Designing an antibody Fv against a DUF4351 protein

The target is a DUF4351 domain-containing protein from Fimbriiglobus ruber, possibly just one domain of it.

Target sequence: MEMTESQVVNEWISRGEARGRLVGRRQSLLRLLTKRFSGAVPDEVVRFINEQESPEVLDHWFDAAVEVYTFPQFLAVLKM

Starting design: VH: QVQLQQSGPELVRPGASVKMSCKASGYSFTTLFMHWVKQRPGQALEWIGMIDRRSGRETLNQKFRGKATLNVDKSSNTAYMQLSSLTSEDSAVYYCARNKRPRLYWGQGTTLTVSS VL: DIQMTQSPASLSASVGETVTITCRASENIYKKLTWYQQKQGKSPQLLVYNADTLEEGVPSRFSGSGSGTQFSLKINSLQPEDFGGYFCQHHYELPLTFGGGTKLEVK

Computed backbone of the complex, before any changes:
Amino acid sequence: MEMTESQVVNEWISRGEARGRLVGRRQSLLRLLTKRFSGAVPDEVVRFINEQESPEVLDHWFDAAVEVYTFPQFLAVLKM
Amino acid sequence: QVQLQQSGPELVRPGASVKMSCKASGYSFTTLFMHWVKQRPGQALEWIGMIDRRSGRETLNQKFRGKATLNVDKSSNTAYMQLSSLTSEDSAVYYCARNKRPRLYWGQGTTLTVSS
Amino acid sequence: DIQMTQSPASLSASVGETVTITCRASENIYKKLTWYQQKQGKSPQLLVYNADTLEEGVPSRFSGSGSGTQFSLKINSLQPEDFGGYFCQHHYELPLTFGGGTKLEVK
Repeated sequence: MEMTESQVVNEWISRGEARGRLVGRRQSLLRLLTKRFSGAVPDEVVRFINEQESPEVLDHWFDAAVEVYTFPQFLAVLKM
Repeated sequence: QVQLQQSGPELVRPGASVKMSCKASGYSFTTLFMHWVKQRPGQALEWIGMIDRRSGRETLNQKFRGKATLNVDKSSNTAYMQLSSLTSEDSAVYYCARNKRPRLYWGQGTTLTVSS
Repeated sequence: DIQMTQSPASLSASVGETVTITCRASENIYKKLTWYQQKQGKSPQLLVYNADTLEEGVPSRFSGSGSGTQFSLKINSLQPEDFGGYFCQHHYELPLTFGGGTKLEVK
């Protein structure tokens, strides 16, 4: 059974949207951390977040970043 | 609006263990940490600890290490606290609370009475 | 751990009076302090957070102030429903700690 041209195009759009949502999650998390913890996020942490490919893990980290009281507490969630 | 429903009062003997529950109901499941707090009459409230509802990792106040154990059942949206080796010092009202940072929103409390 | 010292432990006042309750933190907590009301047999109810921000639905006769280590809750023109328990809690770091509470009683 062959895919139609429409099915192929829809698959490409879906993959682009998934990649965009990952970038958006990383950017939102980094912005929240900067706002909450008064300064630039350390480069090592930025890299660690940008290497995360799981939207579910990024969502978990975001929820933690909202609720923790200190930056070390956040790092413990990341297991850093 | 999320409500926290805690299990009913417990009357237990010294040396026993007890497990109490806190079920979140309503529409919001965005709260990651569930906190537990102890209240005895005439004393300041004490933070027992919290549990990360996604990972199941507990963070305990050092004062409650060996006394309290925190767990979560994600499928029922229920957090649990077990208290072991009960003494009269454990008689208190125990609250679960969720964090809507920076503020806590509290369950109705579970009264524990430890009597010989 | 940050210790919260609350005073007075009890306070008698009449309807219409103005009262002030204080909390002192053992360390600088900036403005990371919350005030709660607790009626006997009930769970705590939020009044003020971030030292001076009034929670939605809380009457404007309540006000919080302070920063650093010294904080106050002021209740202007007491109403009958204001009698009960009050305590502070810092939200600066773990462990969370609480003031010892103030029982506000009708004179």

The site is mostly helical, taking in Arg36, parts of the stretch from Asp59 to Glu67, and Gln73, Ala76 and Val77, with a loop at Val68, Tyr69 and Thr70. Binder residues are marked VH or VL, unmarked residues are the target's, and numbering is sequential along each chain. All structures and outcomes here are computed, and none is measured. Each variant is made from the best design so far, called the reference, and compared with it.

How does editing VH threonine 31 to isoleucine change binding?

Result: It is predicted to erode binding. Both side chains only graze Glu67, so the contacts do not explain the loss. A greasy group may simply suit this acidic neighbor less well than a hydroxyl does.

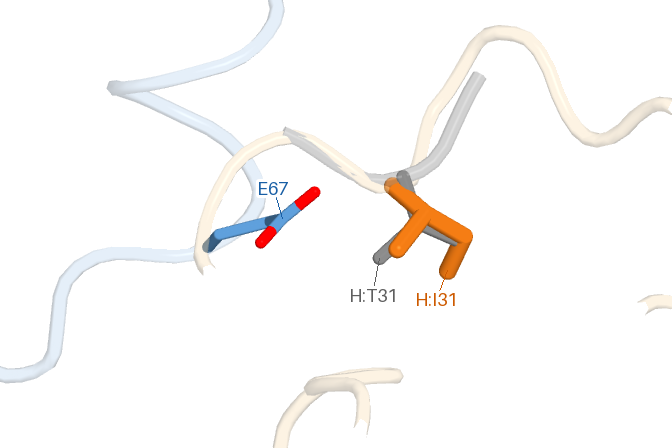
VH threonine 31 to isoleucine near Glu67, with the old side chain gray, the new one orange and the target blue. Dashes in these pictures mark polar contacts in a single prediction; the text goes by what most predictions agree on, which may be fewer bonds.

How does VH arginine 57 to histidine compare with the reference?

Result: It probably matches the reference, which stays. The arginine hydrogen-bonds to the Ala76 backbone and lies against Lys79, a like charge. Histidine makes no lasting contact, while VH Thr31 settles against Glu67. Losing a bond and relieving a repulsion may roughly cancel.

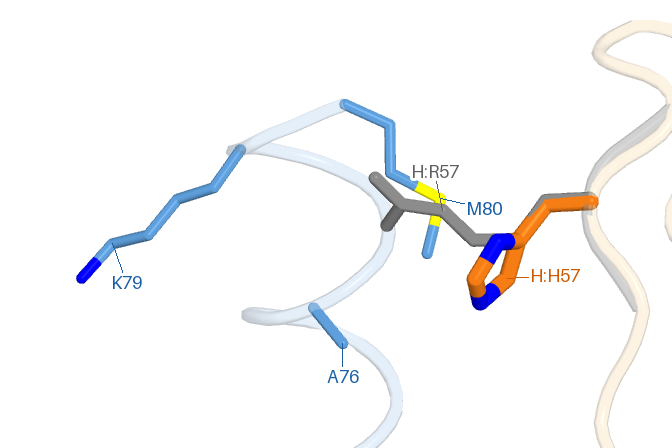
VH arginine 57 to histidine, with Ala76, Lys79 and Met80.

What is the outcome of VH phenylalanine 33 to tyrosine together with VH asparagine 99 to glycine?

Result: A large reduction in predicted binding, with no reliable pose. In the reference, VH Phe33 rests on Glu67 and Val68, and VH Asn99 hydrogen-bonds to Tyr69 and the Glu67 backbone. Glycine has no side chain to make those bonds, though the added hydroxyl could also be responsible.

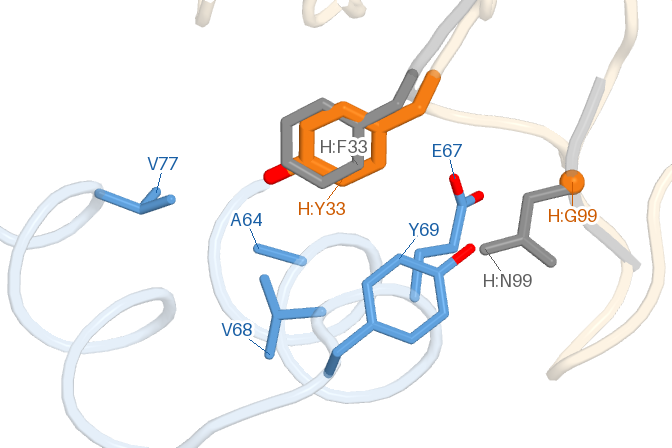
VH phenylalanine 33 to tyrosine and VH asparagine 99 to glycine, laid onto the earlier pose, with Glu67, Val68 and Tyr69.

What does VH aspartate 52 to asparagine do to affinity?

Result: Predicted affinity decreases sharply, and no trustworthy pose emerges. The aspartate lies against His60 and hydrogen-bonds to it. Asparagine is nearly the same size but neutral, and replaces an accepting oxygen with a donor group, which suggests that the carboxylate itself matters.

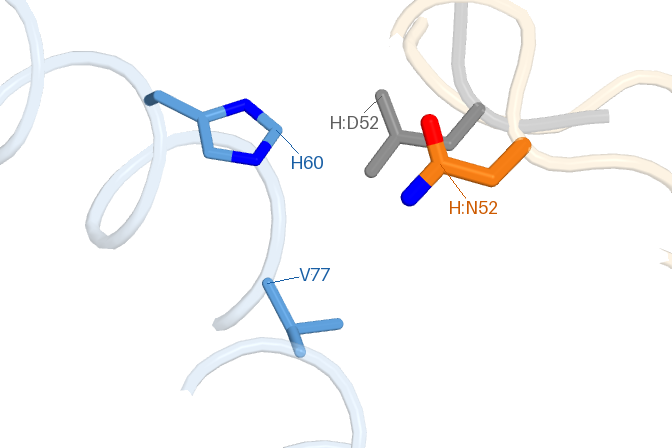
VH aspartate 52 to asparagine, with His60 and Val77.

Is VH leucine 104 to phenylalanine with VL histidine 91 to isoleucine an upgrade, a downgrade or a lateral move?

Result: A major predicted downgrade, with the placement left uncertain. VL His91 sits against Tyr69, which VH Leu104 only brushes. Swapping a flat ring for a branched chain may spoil the fit, or the new phenylalanine may crowd it.

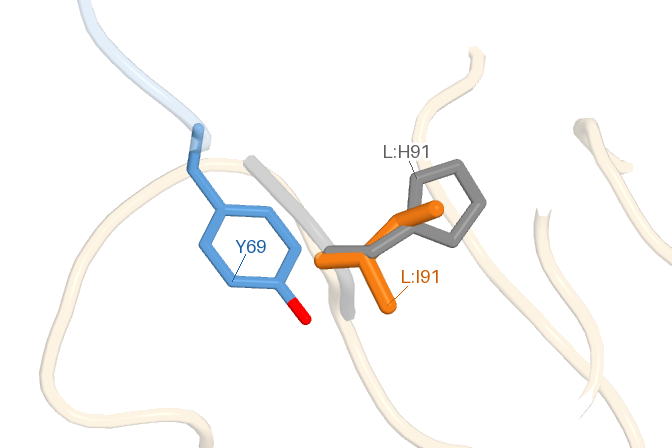
VL histidine 91 to isoleucine, laid onto the earlier pose, with Tyr69.

Where does VH threonine 30 to serine with VL tyrosine 92 to histidine stand?

Result: Ahead of the reference in predicted binding, so both edits are carried forward. The threonine's faint contact with Asp63 and Glu67 disappears, and histidine skims Tyr69 and Thr70 just as tyrosine does. VH Arg101 also loses its hydrogen bond to the Val66 backbone. These changes offer no clear reason for the gain, and neither edit can claim it alone.

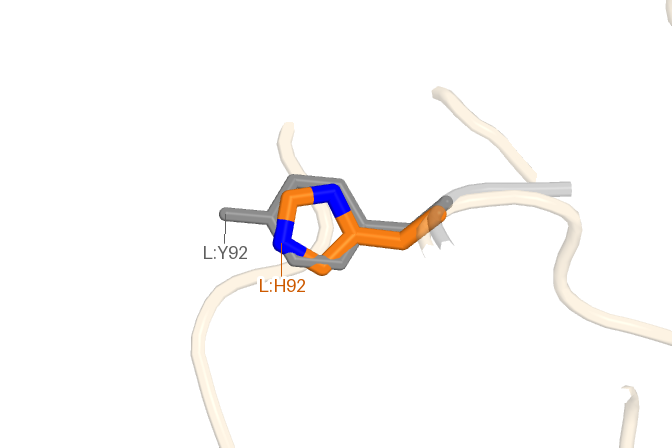
VL tyrosine 92 to histidine, with no target residue close enough to draw.

How does pairing VH aspartate 52 to asparagine with VH arginine 57 to proline change binding?

Result: It is expected to erode binding severely, and the Fv finds no dependable position. The edits alter the partner of His60 and remove the side chain bonded to the Ala76 backbone. The asparagine is already very costly alone, so this says little about proline.

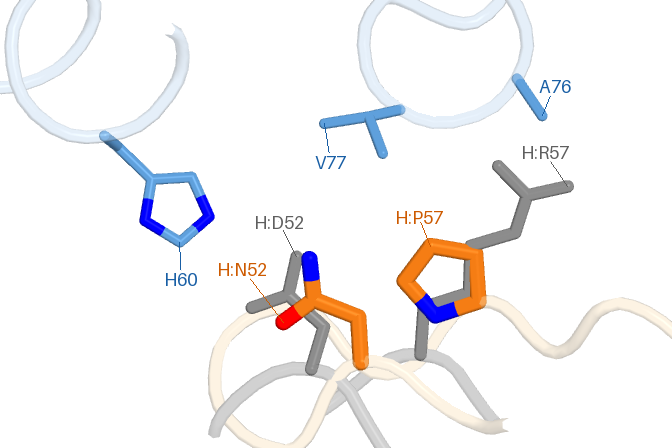
VH aspartate 52 to asparagine and VH arginine 57 to proline, with His60, Ala76 and Val77.

How does VH phenylalanine 33 to tyrosine with VH leucine 104 to glutamine compare with the reference?

Result: It probably underperforms the reference by a wide margin. Tyrosine keeps the packing on Glu67 and Val68 and the backbone hydrogen bond to Glu67, but the pose shifts and VH Asn99 loses its bond to the Glu67 backbone. Glutamine gives up the leucine's light touch on Tyr69. Either newly polar group might be unsettling the fit.

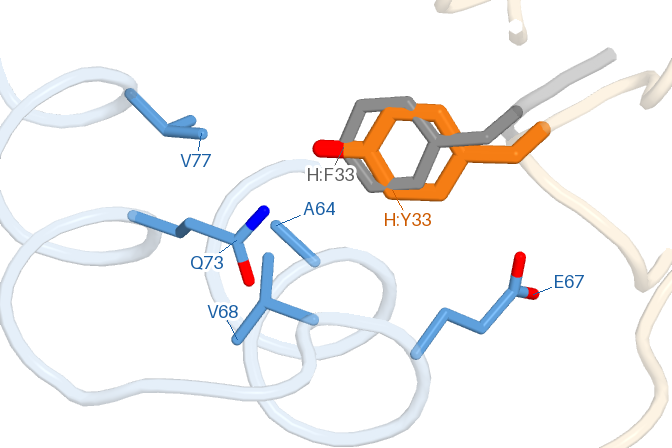
VH phenylalanine 33 to tyrosine, with Ala64, Glu67, Val68, Gln73 and Val77.

What is the outcome of VH arginine 57 to leucine together with VH asparagine 99 to serine?

Result: A predicted improvement, and the pair joins the reference. Leucine trades the hydrogen bond to Ala76 for packing on Ala76 and Val77, a nonpolar patch that plausibly suits it. Serine bonds to the Glu67 side chain in place of the asparagine's bonds to Tyr69 and the Glu67 backbone.

Nearby, VH Leu32 and VH Phe33 lose their backbone bonds to Glu67. VH Arg101 gains one, recovers its bond to Val66 and leans on Tyr69. The benefit may come from either edit or from this wider rearrangement.

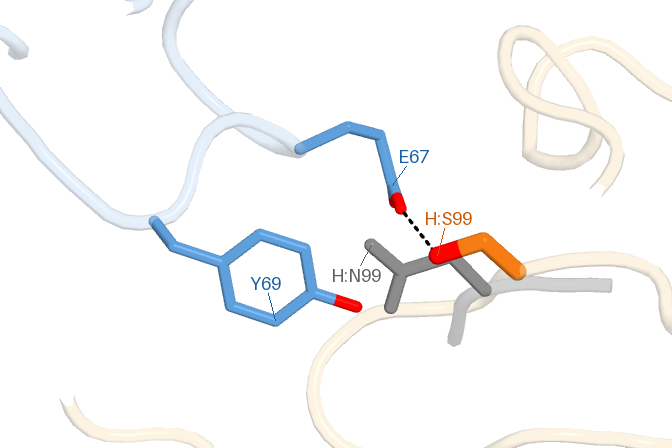
VH asparagine 99 to serine, with Glu67 and Tyr69.

What do VH phenylalanine 33 to tyrosine and VH leucine 57 to phenylalanine do to affinity?

Result: Modelled affinity falls steeply, with no convincing pose. Both edits add bulk, one over Glu67 and Val68 and the other over Ala76 and Val77. Every variant with VH Tyr33 has fared badly, which casts suspicion on the hydroxyl, but each also carries another edit.

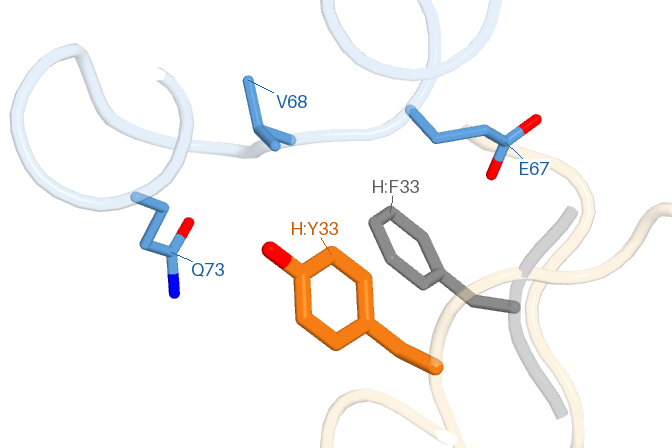
VH phenylalanine 33 to tyrosine, with Glu67, Val68 and Gln73.

Is VH phenylalanine 33 to leucine with VL leucine 96 to tyrosine an upgrade, a downgrade or a lateral move?

Result: A large predicted downgrade, and the binding mode is unresolved. Leucine offers Glu67 and Val68 less surface than the ring, while tyrosine demands more room where VL Leu96 meets Tyr69. A gap, a clash or both could follow.

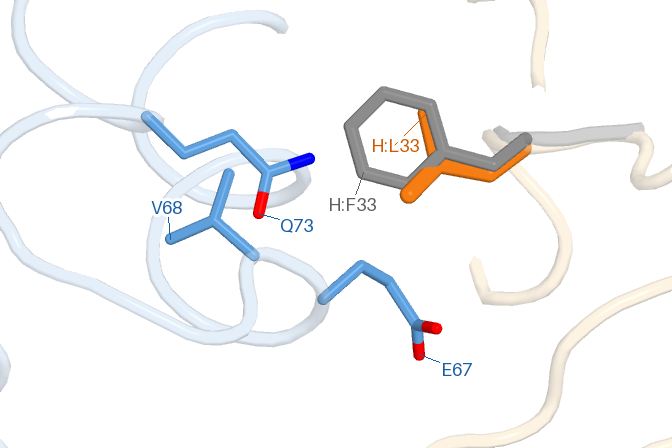
VH phenylalanine 33 to leucine, laid onto the earlier pose, with Glu67, Val68 and Gln73.

Where does VH leucine 57 to tyrosine with VL histidine 92 to arginine stand?

Result: Far behind the reference in predicted binding. Tyrosine keeps Ala76 but loses Val77, and arginine forms no stable contact. VH Met50 picks up Tyr69, but VH Leu32 parts from His60, VL His91 from Tyr69 and VL Leu94 from Gln73. Such scattered losses suggest that the whole Fv sits less snugly.

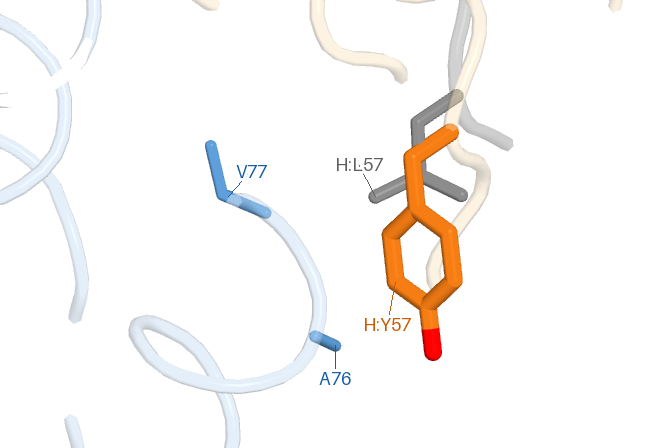
VH leucine 57 to tyrosine, with Ala76 and Val77.

How does VH phenylalanine 33 to tryptophan change binding?

Result: It is predicted to erode binding heavily, leaving no credible pose. This edit stands alone, so the loss belongs to this position. The space against Glu67 and Val68 seems to fit a phenyl ring but not the larger indole.

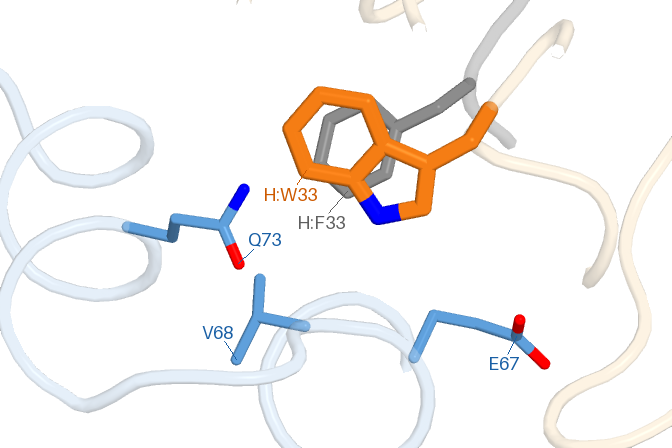
VH phenylalanine 33 to tryptophan, with Glu67, Val68 and Gln73.

How does VH leucine 57 to phenylalanine with VL leucine 94 to arginine compare with the reference?

Result: It probably falls far short, and its pose cannot be trusted. VL Leu94 lies against Tyr69 and Gln73, where a long, charged side chain may be hard to bury. The ring replacing the leucine on Ala76 and Val77 is also suspect, since it appears in another poor variant.

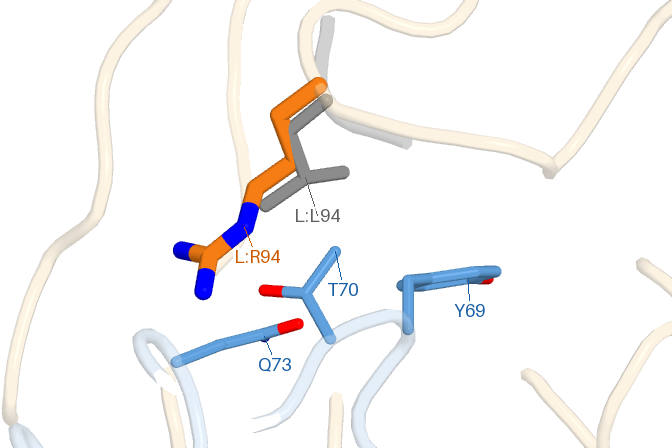
VL leucine 94 to arginine, laid onto the earlier pose, with Tyr69, Thr70 and Gln73.

What is the outcome of VH serine 99 to glutamine?

Result: An improvement in predicted binding, making this the reference. Serine bonds only to the Glu67 side chain. Glutamine keeps that bond, adds one to the Glu67 backbone and packs against Tyr69, probably because its amide reaches farther. This appears to outweigh the contacts lost between VH Leu57 and Val77, and between Tyr69 and both VH His35 and VL Leu94.

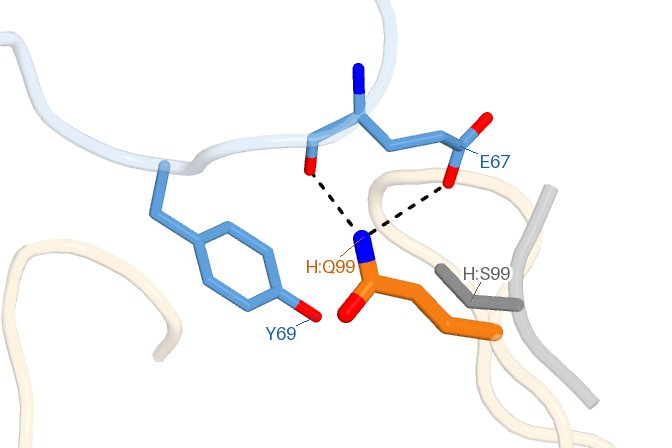
VH serine 99 to glutamine, with Glu67 and Tyr69.

What do VH leucine 32 to tryptophan and VH arginine 54 to proline do to affinity?

Result: Computed affinity decreases greatly, with no settled pose. VH Leu32 nestles against His60, Asp63 and Ala64, where tryptophan may be too large. VH Arg54 lies on His60 and forms a salt bridge with Asp63, which proline cannot supply. Either edit could account for the loss.

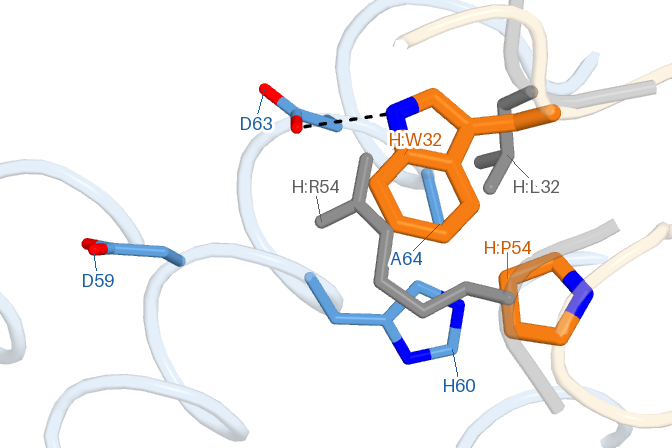
VH leucine 32 to tryptophan and VH arginine 54 to proline, with Asp59, His60, Asp63 and Ala64.

The best design overall is the variant that introduces VH Gln99, which also carries VH Ser30, VH Leu57 and VL His92. It is predicted to bind far better than the start, with a confidently modelled interface.

Final design: VH: QVQLQQSGPELVRPGASVKMSCKASGYSFSTLFMHWVKQRPGQALEWIGMIDRRSGLETLNQKFRGKATLNVDKSSNTAYMQLSSLTSEDSAVYYCARQKRPRLYWGQGTTLTVSS VL: DIQMTQSPASLSASVGETVTITCRASENIYKKLTWYQQKQGKSPQLLVYNADTLEEGVPSRFSGSGSGTQFSLKINSLQPEDFGGYFCQHHHELPLTFGGGTKLEVK

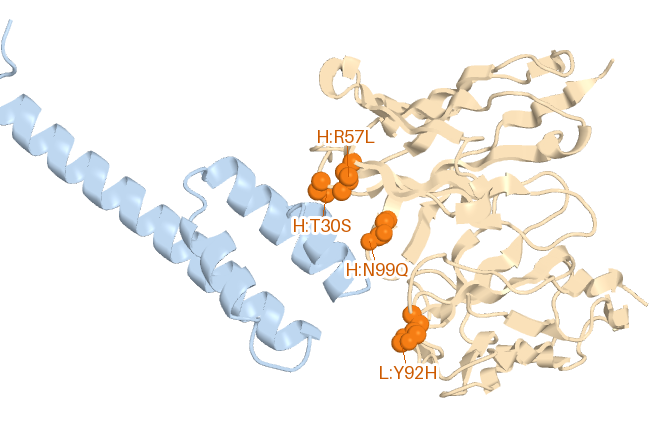
The final complex, with the target pale blue, the binder pale orange and side chains that differ from the start as orange spheres.

The predictions favor a binder that engages His60 and Asp63 on one side and Glu67 through Tyr69 on the other. The first patch takes a carboxylate at VH 52, a positive charge at VH 54 and a modest hydrophobe at VH 32. The second takes a phenyl ring at VH 33 and a long, neutral hydrogen-bonding side chain at VH 99, with VH Arg101 bonding to Val66 and Glu67 despite the nearby Arg36. VL His91 and VL Leu96 cradle Tyr69, while VH Met50 and VL Leu94 cover Gln73.

The clearest things to avoid are asparagine at VH 52, tryptophan at VH 33 and, less severely, isoleucine at VH 31. Tyrosine at VH 33, large aromatics at VH 57, and new bulk or charge around Tyr69 are also disfavored, though that evidence comes only from paired edits.